Designing a minibinder for citrate lyase holo-[acyl-carrier protein] synthase

The binder covers a surface of helices and loops where exposed hydrophobic side chains lie among charged ones. That surface belongs to citrate lyase holo-[acyl-carrier protein] synthase from Lactobacillaceae, and the sequence used may be a single domain of it. All structures and binding effects here are predictions, and none has been measured.

Target sequence: MVAIFQTGQPQTITDVLDNRDARVALQQQLLKQYPMQTLIAIKLNIPGPIKNNDQLRRLFSAGINRFYDQLKAQTRHFQTVTQWDKPTGNELFIVVELDPTAVKKLAVEFEDHDHLGRLFDVDVVHAGNARALSRSDFQMPVRKCLLCNREAKDCARSRRHSVLELQTRISEIYTAEFDSDGGRQ

Starting binder, 68 residues: MERVRIEGRNVKVYAIDARSGRFLAEQKPDQLLPAKGDEVEIDGVRYRVVEVPLGLNEDISVLLERLN

Structure prediction before any mutation:
Amino acid sequence: MVAIFQTGQPQTITDVLDNRDARVALQQQLLKQYPMQTLIAIKLNIPGPIKNNDQLRRLFSAGINRFYDQLKAQTRHFQTVTQWDKPTGNELFIVVELDPTAVKKLAVEFEDHDHLGRLFDVDVVHAGNARALSRSDFQMPVRKCLLCNREAKDCARSRRHSVLELQTRISEIYTAEFDSDGGRQ
Amino acid sequence: MERVRIEGRNVKVYAIDARSGRFLAEQKPDQLLPAKGDEVEIDGVRYRVVEVPLGLNEDISVLLERLN
């Protein structure tokens, strides 16, 4: 049962890697353009070859609105500088006038404790660092698996959950968020 | 079937025992990503690639079956 994964343009590993290269290049350009600000690169983390469709766009938009609400509670000095809507997925790039540590704390809070945030990767990048800030850099709890209490990295590396299982959980989250009929139809 | 070129990319590949799900090794291939049907050797043990799934994250896993 993969109700929301029935449509979309299937992506290959090459498509994903090409997009990753484009993201790195864009991040470098943005850090040069906004050298005194913190960059947020936010996207859904979706298993399987279908990375984007109308349902996934809807999930993305809802999660981004919730993230904006949390960001607005910290500062009003941010702007979205790029948005991608590609077959490889939706991505948003935000620059913010807030300390990278504070932004990372906000990113982790969203990823771990927001119902939709659990589906997102929120990367925090600053000009003084060649790579995105990590949870271990700030002694924050490791990310937990979407389906169980194991660490996300270990769970993914061991193939604990199939693509079908993960897609099923994402479809359940979609239904709970958007189907006001309670799934009775 | 098109082979995935990775020469010049920073790609980490996680080798996983297909039967048990156990992590075997992290690999850094030179030119091409291992594909279904390829043979690989890890610590003296021969394996065949049975699947290269698109999972979570942009890290890549190859599922290996041990050859006798």

Substitutions always refer to the binder. Each design is made from, and compared with, the best one so far, called the template.

Problem. How does p.Gly55Leu affect predicted binding?

Solution. It underperforms in silico. Gly55, in the binder's fourth strand, grazes the target's loop at Ile46, Pro47, Gly48 and Lys51. Leucine brushes only Ile46 and Lys51, and the neighboring binder residues Leu56 and Asn57 each lose a contact. The added bulk probably disturbs the strand's fit.

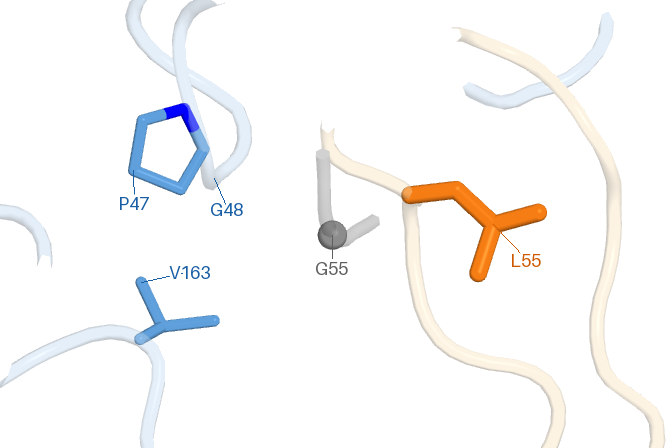
p.Gly55Leu near target Pro47, Gly48 and Val163, with the old residue gray, the new one orange and target residues blue. Only one of the repeated predictions is pictured each time, with dashes for its possible hydrogen bonds; only those that persist from model to model count as bonds in the text.

Problem. What does p.Arg9Leu + p.Gly55Ala + p.Leu63Trp do?

Solution. The design underperforms badly in silico and has no reliable placement. In the template, binder loop residue Arg9 rests on target Leu17 and forms salt bridges with Asp18 and Asp21, which leucine cannot make. Tryptophan may also crowd target Arg159, where Leu63 sits, and alanine may hinder the strand at 55.

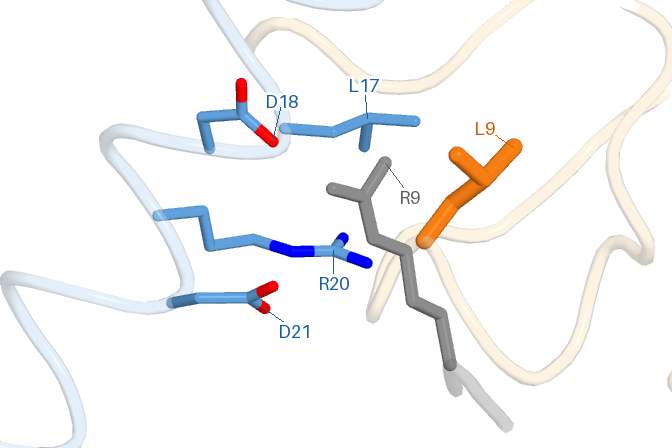
p.Arg9Leu overlaid on the template's pose, with target Leu17, Asp18, Arg20 and Asp21.

Problem. How does p.Asn57Asp compare?

Solution. It matches the template in silico, more or less. Binder loop residue Asn57 hydrogen-bonds to target Asn45, whereas aspartate finds no lasting partner. Either those bonds matter little, or new ones from binder Arg9 and Glu58 to target Leu17 and Arg20 compensate. The template stays.

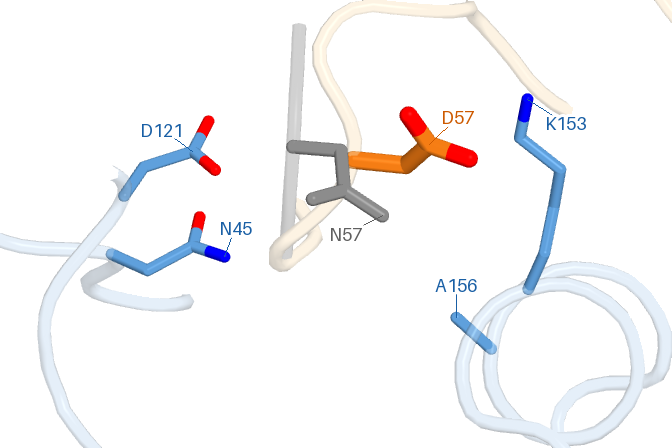
p.Asn57Asp with target Asn45, Asp121, Lys153 and Ala156.

Problem. What follows from p.Arg9Asn + p.Pro53Ser + p.Glu58Gln?

Solution. It underperforms by a wide margin in silico, with no dependable pose. The binder gives up the charges that pair Arg9 with target Asp18 and Asp21, and Glu58, in its fifth strand, with target Arg23. These losses seem likelier causes than replacing Pro53, which only skims target Arg159.

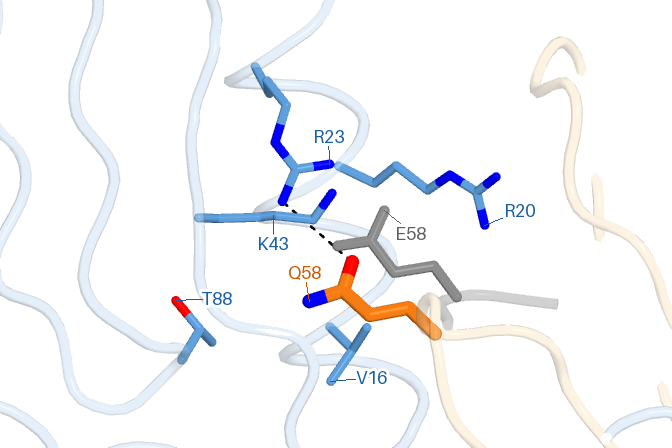
p.Glu58Gln with target Val16, Arg20, Arg23 and Lys43.

Problem. How does p.Gly55Tyr + p.Leu56Ser + p.Glu58Lys fare?

Solution. In silico, it underperforms. Tyr55 lies against target Arg159, Val163 and Leu166 and bonds to the His161 backbone. However, serine is too small to reproduce Leu56's packing against the target's Asn45 to Pro47 stretch and Leu166. Lys58 trades target Arg23 for Asp121 and comes near the like-charged Arg143. The new contacts apparently do not repay the losses.

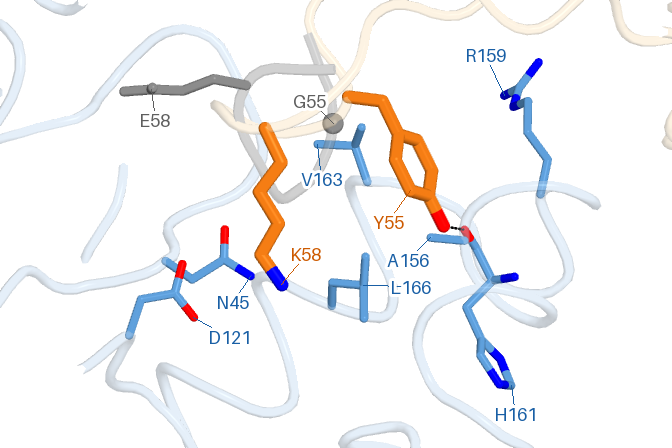
p.Gly55Tyr + p.Glu58Lys with target Asp121, Arg159, His161, Val163 and Leu166.

Problem. What is the effect of p.Leu33Asp + p.Leu54Lys + p.Leu56Ala?

Solution. The result is severe underperformance in silico, with no trustworthy pose. Binder Leu33, in a loop, and Leu54, in the fourth strand, normally cover target Ile13, and Leu54 also reaches Val16. Burying charges on this hydrophobic patch is probably costly, and alanine removes most of the side chain at 56.

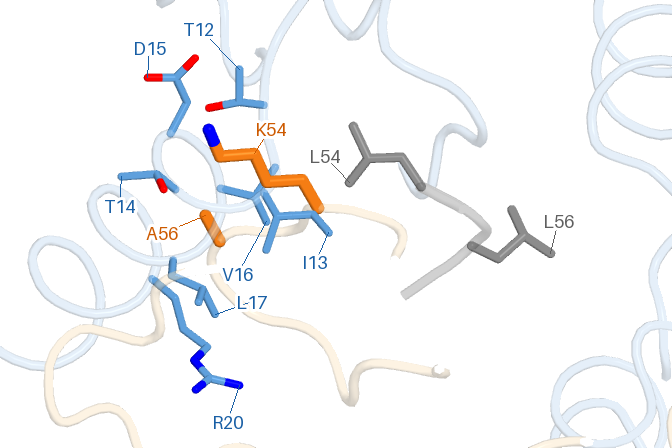
p.Leu54Lys + p.Leu56Ala overlaid on the template's pose, with target Thr12, Ile13, Val16 and Leu17.

Problem. Where does p.Tyr14Val + p.Ile16Thr + p.Glu51Asp stand?

Solution. It underperforms the template in silico. In the binder's first strand, Val14 keeps tyrosine's contact with target Arg157. Thr16 gives up isoleucine's contact with target Arg159, instead touching Ser158 and bonding to the Arg157 backbone. Binder position 51 stays out of contact. Smaller side chains may cover the arginines' nonpolar stems less well.

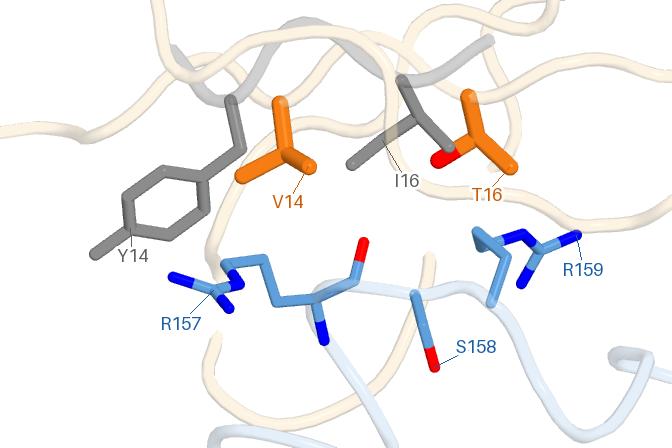
p.Tyr14Val + p.Ile16Thr with target Arg157, Ser158 and Arg159.

Problem. What happens with p.Tyr14Leu + p.Leu33Met + p.Leu56Asn?

Solution. It heavily underperforms in silico, and its placement is uncertain. Binder positions 14 and 33, which face target Arg157 and Ile13, remain hydrophobic. The polar asparagine at 56, where leucine meets target Pro47 and Leu166, is therefore the leading suspect, though it is not tested alone.

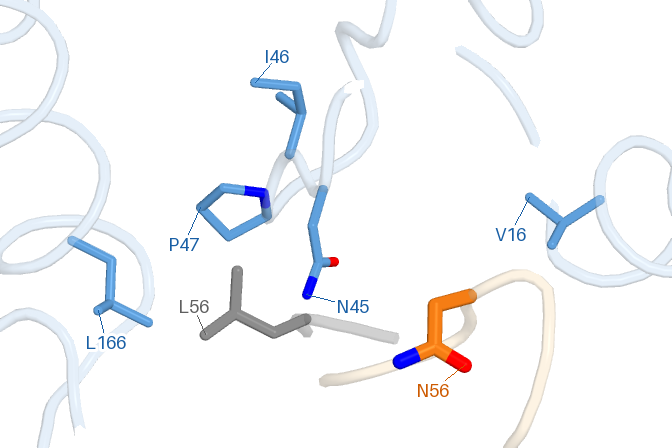
p.Leu56Asn overlaid on the template's pose, with target Asn45, Ile46, Pro47 and Leu166.

Problem. How does p.Val4Ile + p.Asn10Gly + p.Ala15Lys perform?

Solution. This design outperforms in silico and becomes the template. Binder loop residue Val4 only grazes the target, while the longer isoleucine settles against target Ile13. Gly10 keeps the backbone hydrogen bond to target Arg20, and Lys15, like alanine, makes no stable contact. Binder Glu58 gains a salt bridge with Arg20, though Leu54 loses some packing. Better coverage of Ile13 may help, but the three substitutions share the credit.

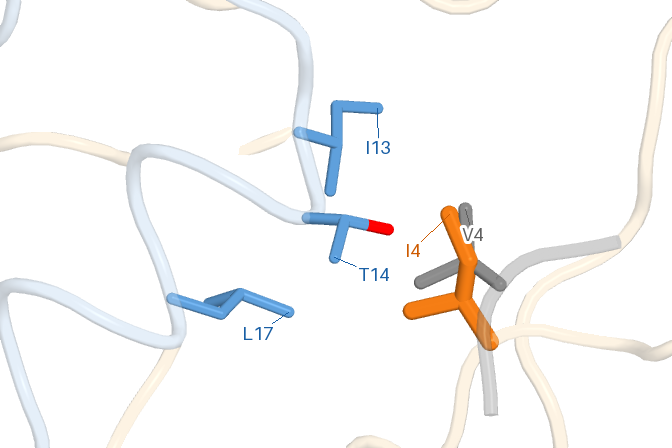
p.Val4Ile with target Ile13, Thr14 and Leu17.

Problem. What comes of p.Ile4Val + p.Val11Ala + p.Ile16Phe?

Solution. It underperforms greatly in silico, and the binder shifts. All three positions lose their target partners: Ile13 for position 4, Leu17 and Arg20 for 11, and Arg159 for 16. Shortening two side chains while enlarging a third plausibly spoils the fit.

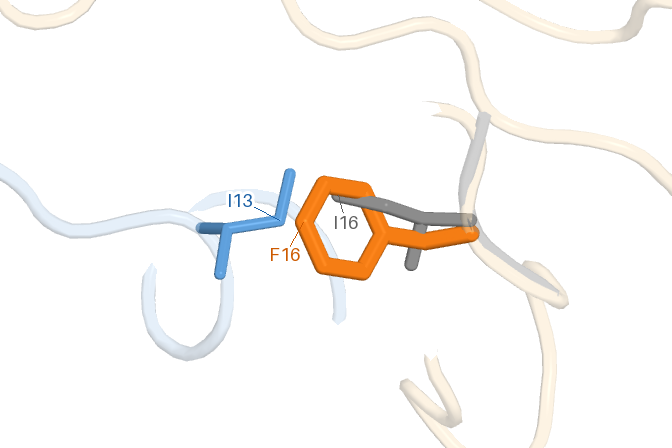
p.Ile16Phe with target Ile13, the template binder overlaid on the new pose.

Problem. What does p.Glu2Asp + p.Gly10Arg + p.Pro53Glu yield?

Solution. It outperforms the template in silico, and all three substitutions carry forward. Where Pro53 has no lasting contact, the binder's Glu53 forms a salt bridge with target Arg159 and lies against Val163, suiting both the charge and the nonpolar surface there. Binder Arg10 keeps the bond to target Arg20 and adds one to the Ala130 backbone. Binder position 2 stays clear of the target.

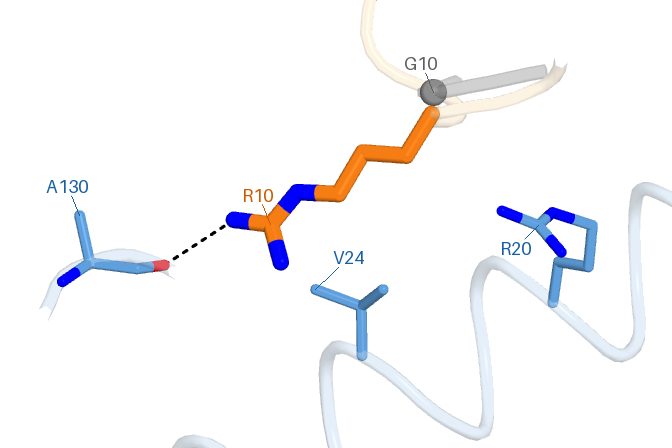
p.Gly10Arg with target Arg20, Val24 and Ala130.

Problem. How does p.Arg9Glu + p.Ile16Asp + p.Leu56Thr compare?

Solution. In silico it underperforms drastically, leaving no credible pose. Glu9 would face the target's like-charged Asp18 and Asp21. Asp16 and Thr56 also remove hydrophobic surface that meets target Arg159 and Leu166, respectively. Any of these could contribute.

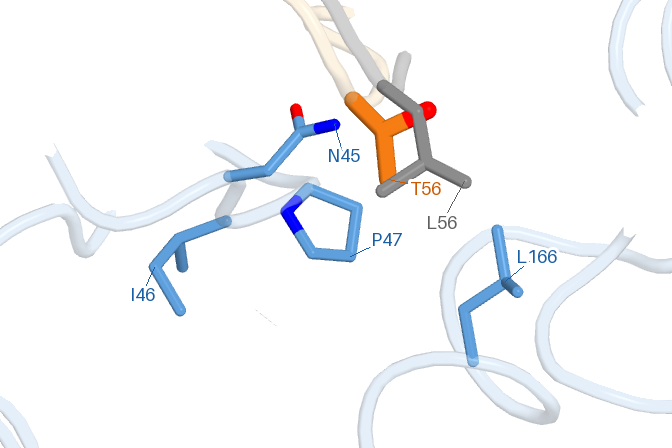
p.Leu56Thr with target Asn45, Ile46, Pro47 and Leu166.

Problem. What is the effect of p.Arg10Gly?

Solution. It outperforms in silico and is the new template. The hydrogen bond to target Ala130 disappears, while the backbone bond to target Arg20 remains. The contacts do not explain the gain, though glycine may ease the binder's loop or avoid repulsion from Arg20. The earlier gain evidently comes from p.Glu2Asp + p.Pro53Glu, of which only the latter contacts the target.

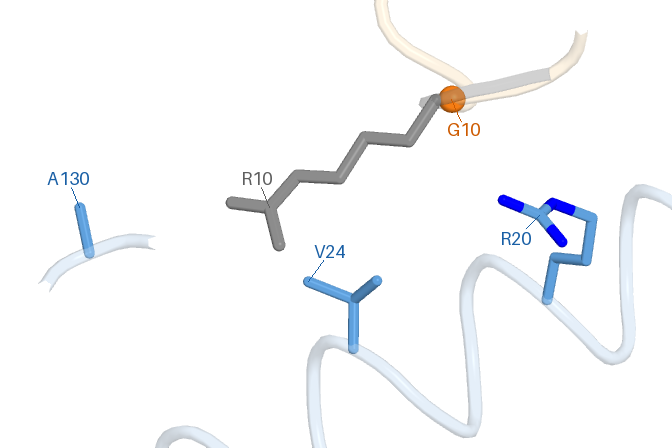
p.Arg10Gly with target Arg20, Val24 and Ala130.

Problem. How does p.Val11Pro + p.Leu33Phe + p.Asn57Gln fare?

Solution. The design underperforms sharply in silico, with a displaced pose. Phe33 reaches target Ile13 and Leu17, and Gln57 bonds to target Asn45 and Asp121. However, Pro11 loses valine's hold on target Leu17 and Arg20, binder Ile4 leaves Ile13, and binder Arg9 loses Leu17 and Asp18. Proline may distort the loop, or phenylalanine may push it aside.

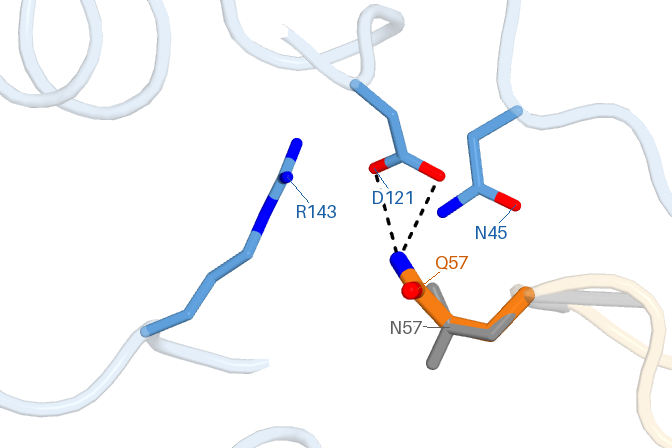
p.Asn57Gln with target Asn45, Asp121 and Arg143.

Problem. What results from p.Gly21Asn + p.Gly55Leu + p.Asn57Gln?

Solution. It underperforms by a large margin in silico. Binder loop position 21 loses its faint contact with target Ser158, Leu55 turns from the target's Ile46 loop to Arg157, and Gln57 keeps only the backbone bond to target Asn45. These modest changes do not explain so large a drop, though replacing two glycines may strain the binder.

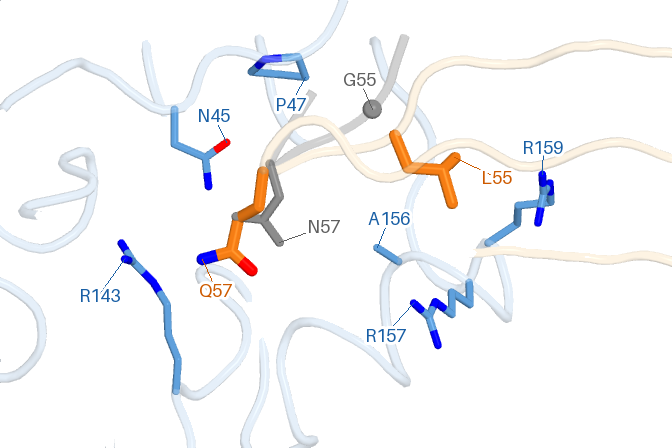
p.Gly55Leu + p.Asn57Gln with target Asn45, Pro47, Arg157 and Arg159.

The best design overall carries p.Glu2Asp + p.Val4Ile + p.Asn10Gly + p.Ala15Lys + p.Pro53Glu. It far outperforms the starting binder in silico, and its interface is predicted with confidence.

Its sequence: MDRIRIEGRGVKVYKIDARSGRFLAEQKPDQLLPAKGDEVEIDGVRYRVVEVELGLNEDISVLLERLN

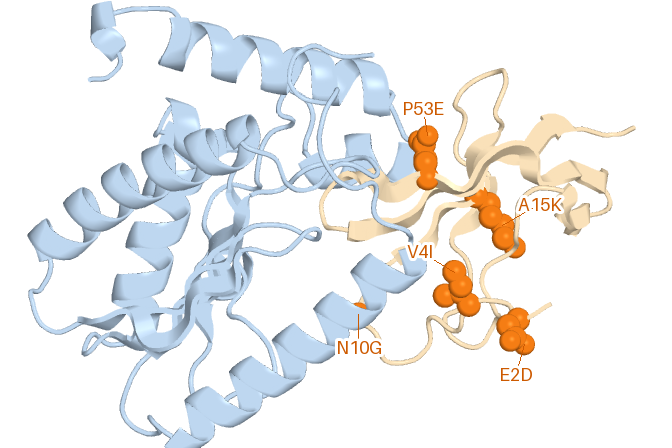
The whole complex, with the target pale blue, the binder pale orange and side chains that differ from the start as orange spheres.

The predictions favor a hydrophobic center bordered by matched charges. Binder Ile4, Val11, Leu33, Val52, Leu54 and Ile60 cover the target's Ile13, Val16 and Leu17 patch. Binder Leu54 also makes a backbone bond with target Gly48, while Leu56 fits against target Pro47 and Leu166. Binder Tyr14 and Phe23 lie along target Arg157, and Ile16 and Leu63 along Arg159.

Around this center, the predictions favor arginine at binder position 9 for target Asp18 and Asp21, and glutamates at 58 for Arg20 and Arg23, at 53 for Arg159 and at 26 for Arg157. Glycine is preferred to arginine at binder position 10 and to leucine at 55, while 57 accepts asparagine or aspartate.

The changes to avoid are neutralizing or reversing the charges at binder positions 9 and 58, putting small or polar residues in the hydrophobic contacts, and adding bulk at 55. Most of these warnings rest on combined substitutions, so the share of each position remains an inference.